# Mutations at the interface of a nanobody and a nuclease

The nanobody covers a mostly helical surface of its target, a nuclease, where two phenylalanines lie among acidic and polar side chains. All structures and binding outcomes described here are computational predictions, not measurements.

Target sequence: MYEYQARLMNVVDGDTFDVTVDLGFRIHREIRLRLGGIDTHETHGVPKDSEEYQKGMEEKQFVETWFENVGPDEQEWPFVIRTEKTGKFGRYIAEVERKADGGILNDDLVTEFGDEIRYPE

Starting nanobody: QVQLQESGGGLVQPGGSLRLSCAASGSISSKNRMGWYRQTPGNQRELVATIFTSGIAIYADSLKGRFTISRENAENTVYLQMNSLKPEDTAIYYCKYAYVTSSGSLEEYWGQGTQVTVSS

This is the structural model for those sequences.
Amino acid sequence: MYEYQARLMNVVDGDTFDVTVDLGFRIHREIRLRLGGIDTHETHGVPKDSEEYQKGMEEKQFVETWFENVGPDEQEWPFVIRTEKTGKFGRYIAEVERKADGGILNDDLVTEFGDEIRYPE
Amino acid sequence: QVQLQESGGGLVQPGGSLRLSCAASGSISSKNRMGWYRQTPGNQRELVATIFTSGIAIYADSLKGRFTISRENAENTVYLQMNSLKPEDTAIYYCKYAYVTSSGSLEEYWGQGTQVTVSS
Repeated sequence: MYEYQARLMNVVDGDTFDVTVDLGFRIHREIRLRLGGIDTHETHGVPKDSEEYQKGMEEKQFVETWFENVGPDEQEWPFVIRTEKTGKFGRYIAEVERKADGGILNDDLVTEFGDEIRYPE
Repeated sequence: QVQLQESGGGLVQPGGSLRLSCAASGSISSKNRMGWYRQTPGNQRELVATIFTSGIAIYADSLKGRFTISRENAENTVYLQMNSLKPEDTAIYYCKYAYVTSSGSLEEYWGQGTQVTVSS
């Protein structure tokens, strides 16, 4: 288990994000993360009037808003990411915590959207 | 069981405003989401706005800035403030209540719909 402070660069979709991580010693790295245990609906390669797209966009906007809810204090590093290993596809698999309230994005997504977005590990 | 009571629809001139409300009663989950969808004849229901008990609000892209969703958690009531209304906003507006059960299933409840008509 590795733990790093982070800030958001970009939300790719509901379970995939680009973040800047603080590695200490004034060293920062930009990485792409995948949420562990989560598989949101697709927003790419599906018709925009489809149920899949509409659900995917709802999930993505929820996540965008979730990342914006960083509290009243200015935090250089509003998030903590926890990773154990890269996944079988070479991406970093992570749990994402928001410092302001201790919220865990992986859990908050399941709480709000249910088991259909859960990915068995 | 959840019952939804919608109000606030009607006829309004272009450029006008309306405020819709929807109150949920019955077995209300402490974590839920409520929102508004709209439908024109021959089309699917489309998202207008959703708000979670946390206060997170989600809007259809085309409506952002003109419509504002808010909620009163103590009353399980959601409001949609619709400003700068256009004829293309004419539709039946449906309240939706949804929550995740203890078994992980998403349960959804729909209101009866309220007509909004934007015409001179």

Residues are numbered sequentially along each chain, not by an antibody scheme. At the start, binder Phe52, Ile56 and Ile58 in CDR2 surround target Phe62. Binder Arg33 in CDR1 pairs with target Glu58, and CDR3 meets the target from Glu112 to Asp115. Each round mutates the parent, meaning the best nanobody so far.

## 1. Ile56 to Phe

Binder Ile56, which rests against target Phe62 and Thr65, becomes Phe. The variant's predicted affinity, set against the parent's, comes out behind. No reliable pose emerges, but the rigid ring may fit poorly in a space that accommodates the smaller isoleucine. Ile56 stays.

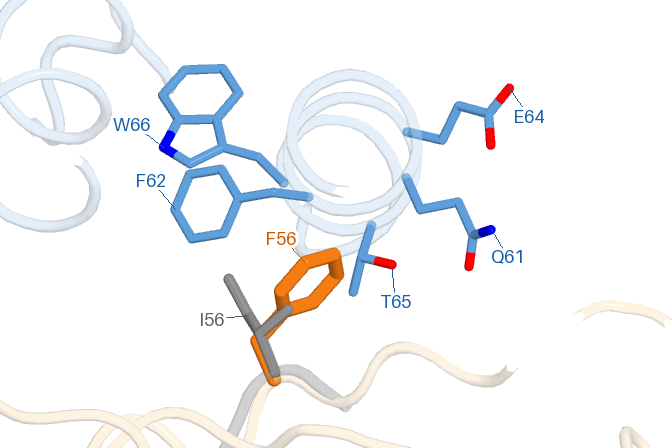
Ile56 to Phe on the parent's pose, with the old side chain gray, the new one orange and target residues, including Phe62 and Thr65, blue. Throughout, dashed lines are the polar contacts of just the one model drawn; a bond that most other predictions lack is treated as absent in the text.

## 2. Lys31 to Met, Ile58 to Ser and Gly104 to Tyr

In the parent, Lys31 grazes target Thr111, Ile58 lies against target Glu58, Gln61 and Phe62, and Gly104 shares a backbone hydrogen bond with target Asp115. The triple mutant is expected to bind less avidly than the parent and is set aside. Its placement is uncertain. Lost hydrophobic packing at binder position 58 is one possible cause, though the mutations cannot be separated.

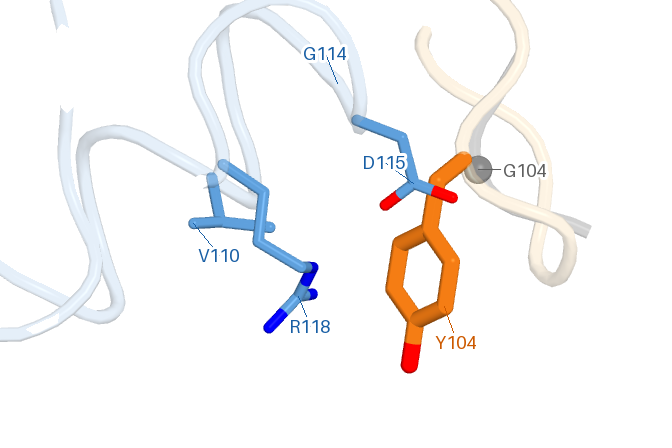
Gly104 to Tyr on the parent's pose, near target Gly114, Asp115 and Arg118.

## 3. Phe52 to Ser

Serine replaces binder Phe52, whose ring contacts target Phe62, Glu112 and Phe113. In this model, the mutation appears to leave the nanobody worse at binding. The pose is unresolved, but a small polar side chain probably cannot span the two target rings as phenylalanine does. Phe52 is retained.

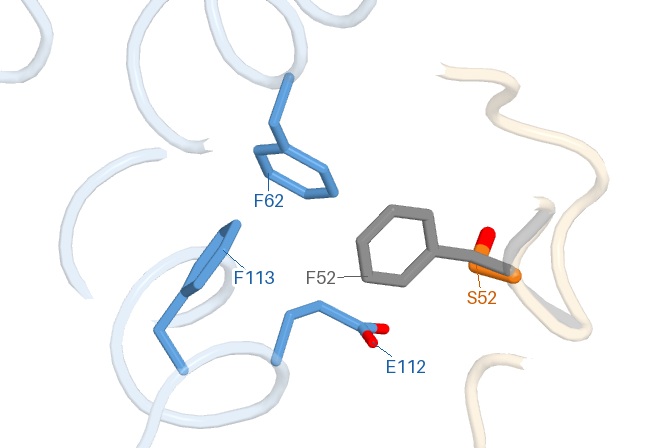
Phe52 to Ser on the parent's pose, with target Phe62, Glu112 and Phe113.

## 4. Lys31 to Ser, Asn32 to Lys and Phe52 to Leu

Binder Lys31 only brushes target Thr111, Asn32 has no stable partner, and Phe52 touches both target phenylalanines. The variant's modelled grip is looser than before, so the parent stands. No dependable contacts can be assigned. Leucine may be an inadequate substitute for the aromatic ring, although the CDR1 mutations could also contribute.

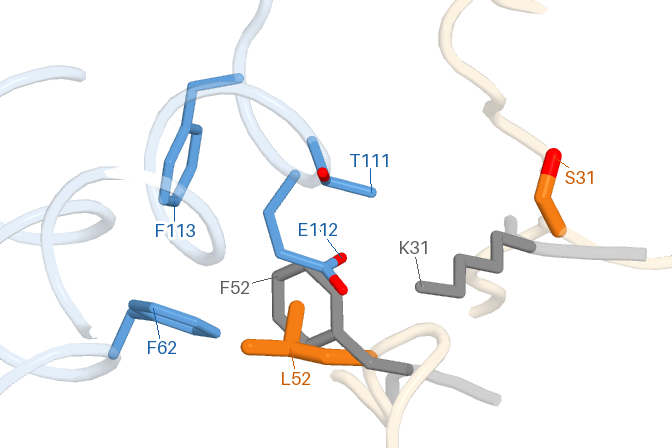
Phe52 to Leu and Lys31 to Ser, with target Phe62, Thr111, Glu112 and Phe113.

## 5. Leu106 to Val

Binder Leu106 in CDR3 lightly touches target Glu112 and Phe113. Mutation to Val is predicted to be neutral for binding, relative to the parent. Valine keeps a glancing contact with target Phe113, suggesting that little is lost by shortening this peripheral side chain. The parent keeps Leu106.

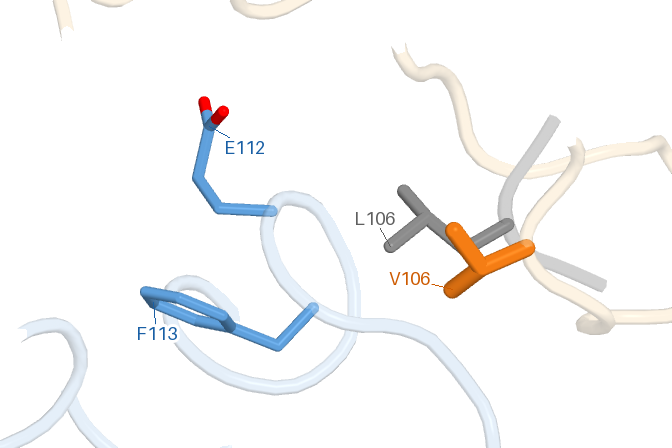
Leu106 to Val beside target Glu112 and Phe113.

## 6. Val100 to Trp

Binder Val100, in CDR3, sits against target Glu112, Phe113 and Gly114. The computed affinity of the Trp variant falls behind the parent's. The model finds no convincing pose, perhaps because the indole is too bulky for a site so near the target backbone. Val100 stays.

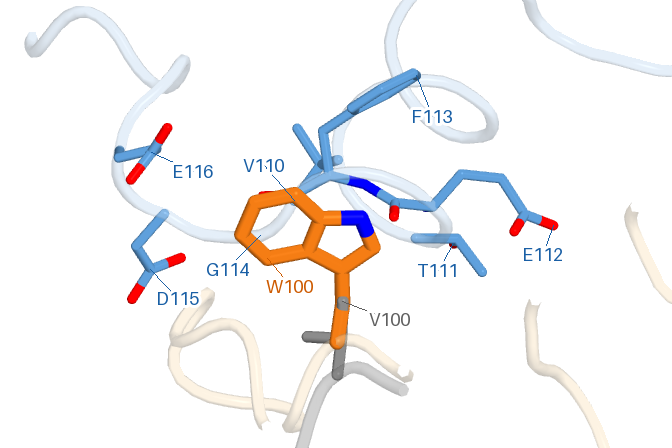
Val100 to Trp on the parent's pose, along target Val110 to Glu116.

## 7. Val100 to Met

The same valine, lying on target Glu112 to Gly114, now becomes Met. This mutant is expected to bind less avidly than the parent and is dropped. Its contacts are uncertain. Since flexible methionine and rigid tryptophan both lose, the site seems to prefer a compact side chain.

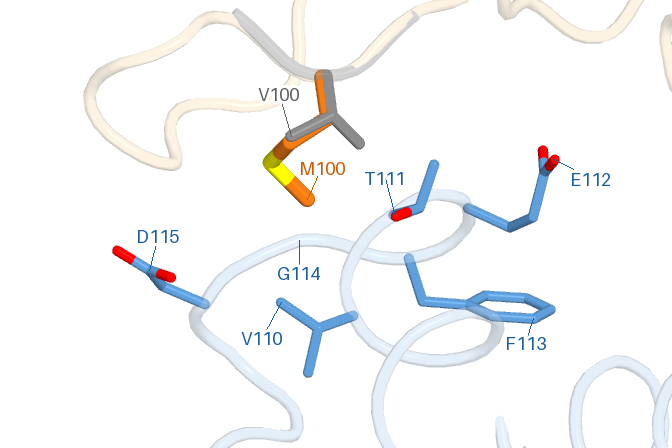
Val100 to Met on the parent's pose, along target Val110 to Asp115.

## 8. Thr50 to Ala

Binder Thr50 in CDR2, which just reaches target Glu58, becomes Ala. In this model, the mutation appears to leave the nanobody better at binding. Alanine makes no lasting target contact, but binder Asp61 gains a hydrogen bond to target Gln61. The benefit may be indirect, with the smaller residue letting neighboring surfaces settle together. This variant becomes the parent.

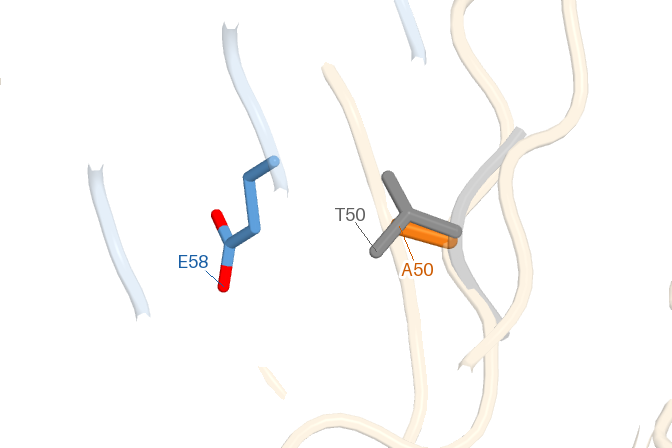
Thr50 to Ala near target Glu58.

## 9. Leu106 to Tyr

Tyrosine replaces binder Leu106 at the fringe of target Glu112 and Phe113. The variant's predicted grip is far looser than before. No trustworthy pose is available to explain this. Given that valine was tolerated earlier, the position may lack room for a large ring. Leu106 remains.

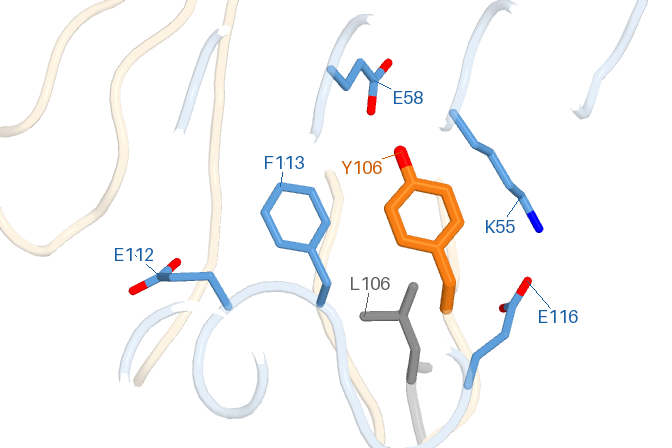
Leu106 to Tyr, with target Lys55, Glu58, Glu112, Phe113 and Glu116.

## 10. Thr53 to Ala

Binder Thr53 in CDR2 has no persistent contact with the target. Mutation to Ala is predicted to be highly beneficial relative to the parent. The Ala53 backbone now hydrogen-bonds to target Glu112, as do both the backbone and side chain of binder Ser54. The salt bridge from binder Arg33 to target Glu58, seen at the start, is also regained. Removing a β-branched side chain plausibly lets the loop turn its donors toward the glutamate. Ala53 is carried forward with Ala50.

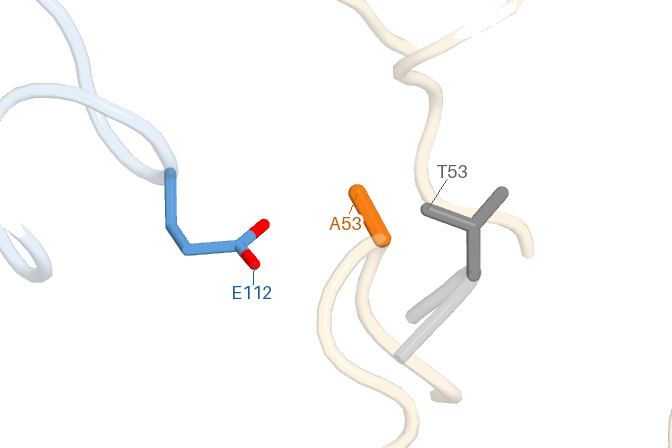
Thr53 to Ala beside target Glu112.

## 11. Arg33 to His

Binder Arg33, which forms the salt bridge with target Glu58 and leans on target Phe113, becomes His. The variant's predicted affinity comes out far behind the parent's. The nanobody adopts a different pose, with His33 against target Gln61. Shorter and mostly uncharged, histidine apparently cannot replace arginine as an anchor in this background. The parent is unchanged.

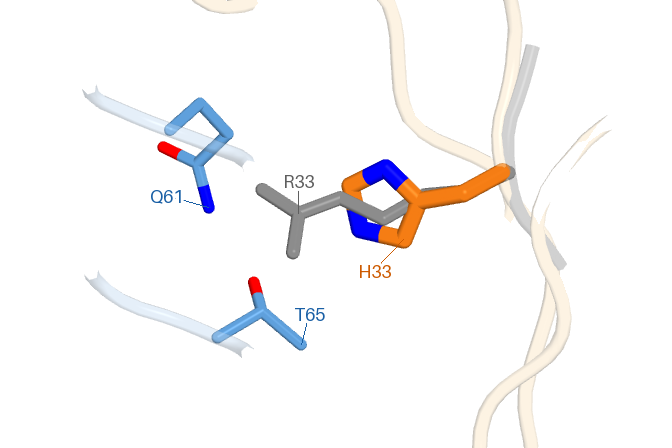
Arg33 to His, with the parent laid onto the new pose, near target Gln61 and Thr65.

## 12. Phe52 to Arg, Val100 to Lys and Gly104 to His

In the parent, Phe52 contacts target Phe62, Glu112 and Phe113, Val100 meets target Phe113 and Gly114, and Gly104 bonds to the backbone of target Asp115. The mutant is expected to bind far less avidly and is discarded. It cannot be placed reliably. Although the surface is acidic, added positive charge probably does not compensate for lost nonpolar packing; no single mutation can be blamed.

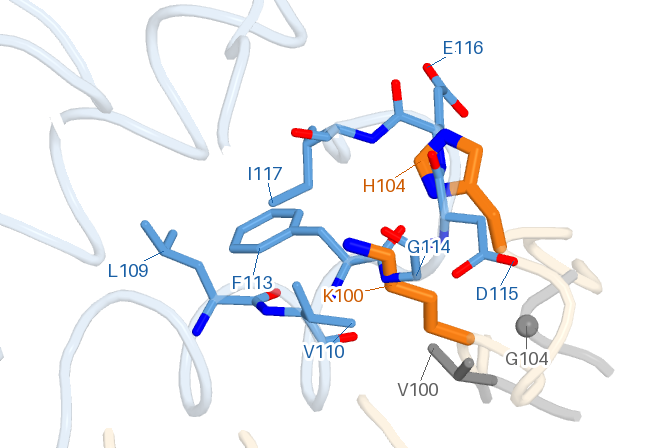
Val100 to Lys and Gly104 to His on the parent's pose, near target Phe113, Gly114 and Asp115.

## 13. Ser54 to Lys, Ile58 to Ala and Val100 to Thr

Binder Ser54 hydrogen-bonds to target Glu112, Ile58 covers target Glu58, Gln61 and Phe62, and Val100 adjoins target Phe113 and Gly114. In this model, the mutations appear to leave the nanobody much worse at binding. No clear pose results. Losing a hydroxyl bond and weakening two hydrophobic contacts may have a cumulative cost. None of the mutations is kept.

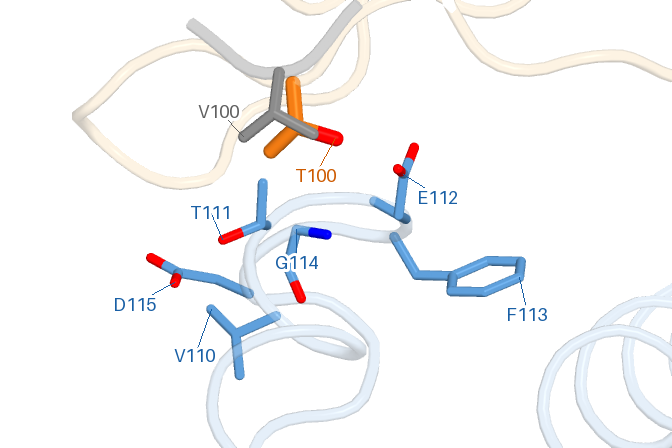
Val100 to Thr on the parent's pose, along target Val110 to Asp115.

## 14. Ser30 to Arg

Binder Ser30 in CDR1, which has no regular target partner, becomes Arg. The variant's computed grip is looser than before. Arginine finds no partner either, so the contacts do not explain the loss. Ser30 stays.

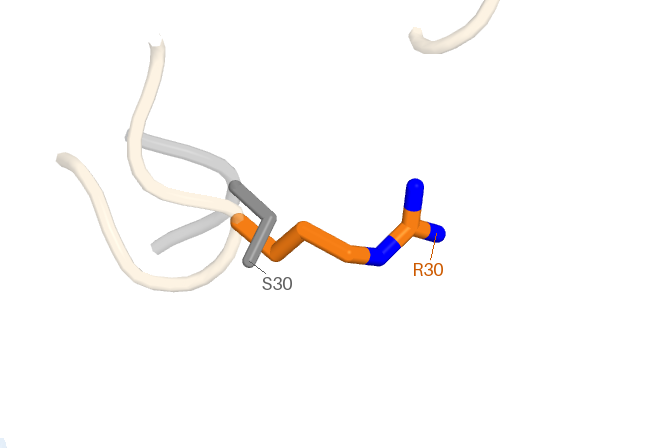
Ser30 to Arg, with no target residue close enough to be drawn.

## 15. Arg33 to Lys, Ser103 to Thr and Gly104 to Pro

Binder Arg33 engages target Glu58 and Phe113, while binder Ser103 skims target Asp115 and Gly104 bonds to its backbone. Together the mutations are predicted to be strongly detrimental, and the parent stands. The pose is undetermined. Proline lacks an amide hydrogen and restricts the loop, and lysine lacks arginine's flat guanidinium group, so either could contribute.

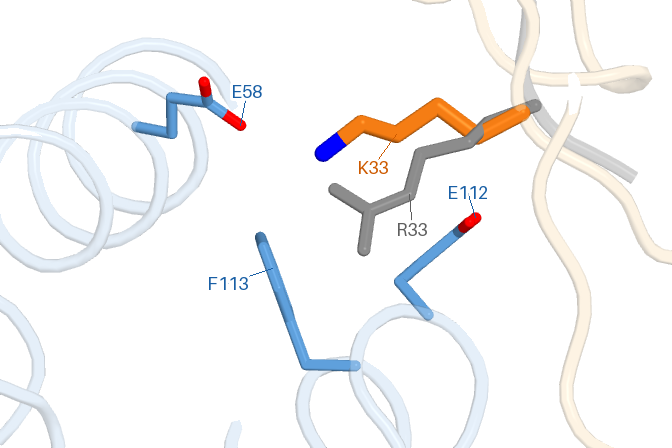
Arg33 to Lys on the parent's pose, with target Glu58, Glu112 and Phe113.

## 16. Phe52 to Pro, Ser54 to Leu and Tyr59 to Phe

Within CDR2, Phe52 spans the target phenylalanines, Ser54 bonds to target Glu112, and Tyr59 makes a backbone hydrogen bond to target Gln61. The variant's modelled affinity comes out far behind the parent's, and it is rejected. No credible pose is found. Proline may both remove aromatic packing and distort the loop, but its effect is not isolated.

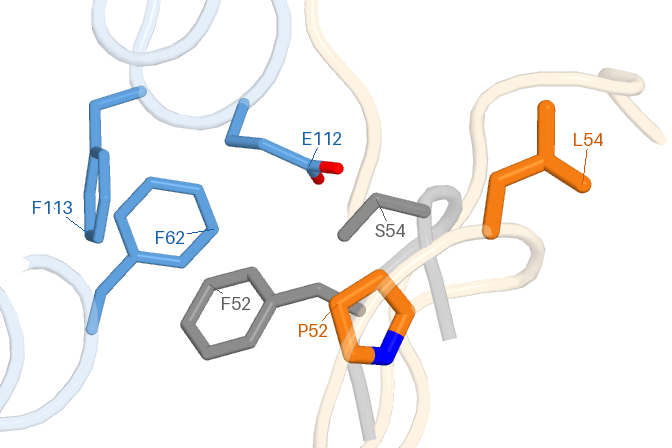
Phe52 to Pro and Ser54 to Leu on the parent's pose, with target Phe62, Glu112 and Phe113.

## 17. Arg33 to His, Ser54 to Ile and Ser105 to Arg

Binder Arg33 contacts target Glu58 and Phe113, Ser54 bonds to target Glu112, and Ser105 in CDR3 has no consistent contact. The mutant is expected to bind more avidly than the parent, and all three mutations are kept. His33 hydrogen-bonds to target Glu112. Ile54 preserves the backbone bond to that glutamate and adds packing against target Phe62 and Asp108, while Arg105 remains without a partner.

Because His33 alone was strongly unfavorable, its companions evidently change the context. The added packing of Ile54 may hold the pose, and Arg105 may offer long-range attraction to the acidic target, but their contributions cannot be separated.

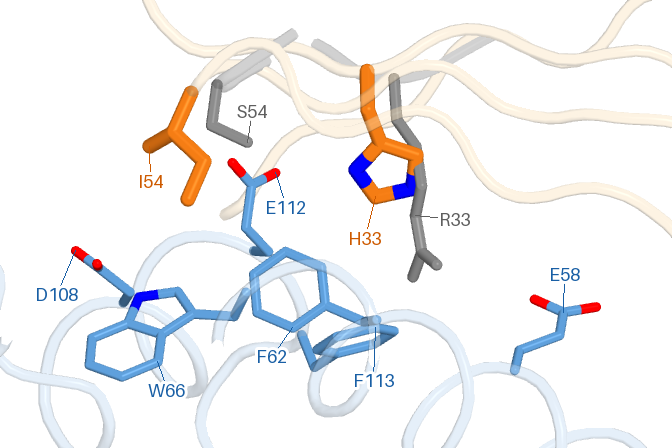
Ser54 to Ile and Arg33 to His, with target residues including Phe62, Asp108 and Glu112.

## The final design and what the predictions favor

The best design is that of round 17, carrying His33, Ala50, Ala53, Ile54 and Arg105. It is predicted to bind far better than the starting nanobody, and its interface is modelled with confidence.

Final nanobody: QVQLQESGGGLVQPGGSLRLSCAASGSISSKNHMGWYRQTPGNQRELVAAIFAIGIAIYADSLKGRFTISRENAENTVYLQMNSLKPEDTAIYYCKYAYVTSSGRLEEYWGQGTQVTVSS

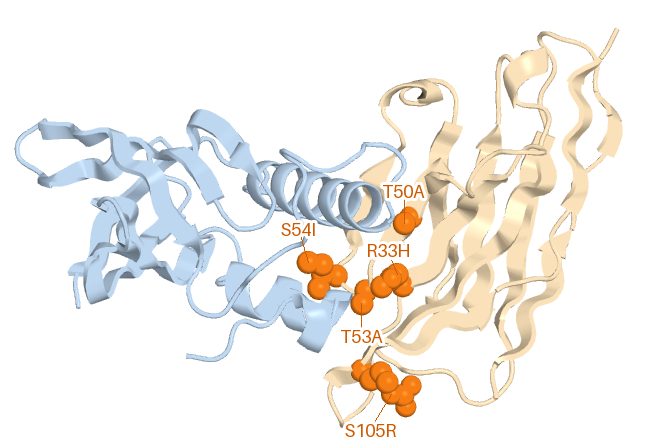
The final complex, with the target pale blue, the binder pale orange and side chains that differ from the start as orange spheres.

The predictions favor a close-fitting hydrophobic cover over and around target Phe62 and Phe113: an aromatic ring at binder position 52, branched aliphatic residues at 54, 56 and 58, and a compact valine at 100. Support for Ile54 and Ile58 comes from their contacts and from combined mutations only.

Hydrogen bonds surround this core. Target Glu112 receives them from binder His33 and the backbone at 53 and 54, while binder Tyr59 and Gly104 use their backbones to reach target Gln61 and Asp115. In the framework, Tyr37 and Leu47 meet target Glu58, and Gln44 meets target Asp49. Alanine is favored over threonine at binder positions 50 and especially 53, apparently because it lets other groups make their bonds.

The predictions disfavor larger side chains at binder positions 56, 100 and 106, and arginine at 30. Every variant replacing Phe52 or Gly104 loses, although the glycine is never changed alone. At position 33, arginine is favored over histidine as a single change, and histidine succeeds only alongside Ile54 and Arg105.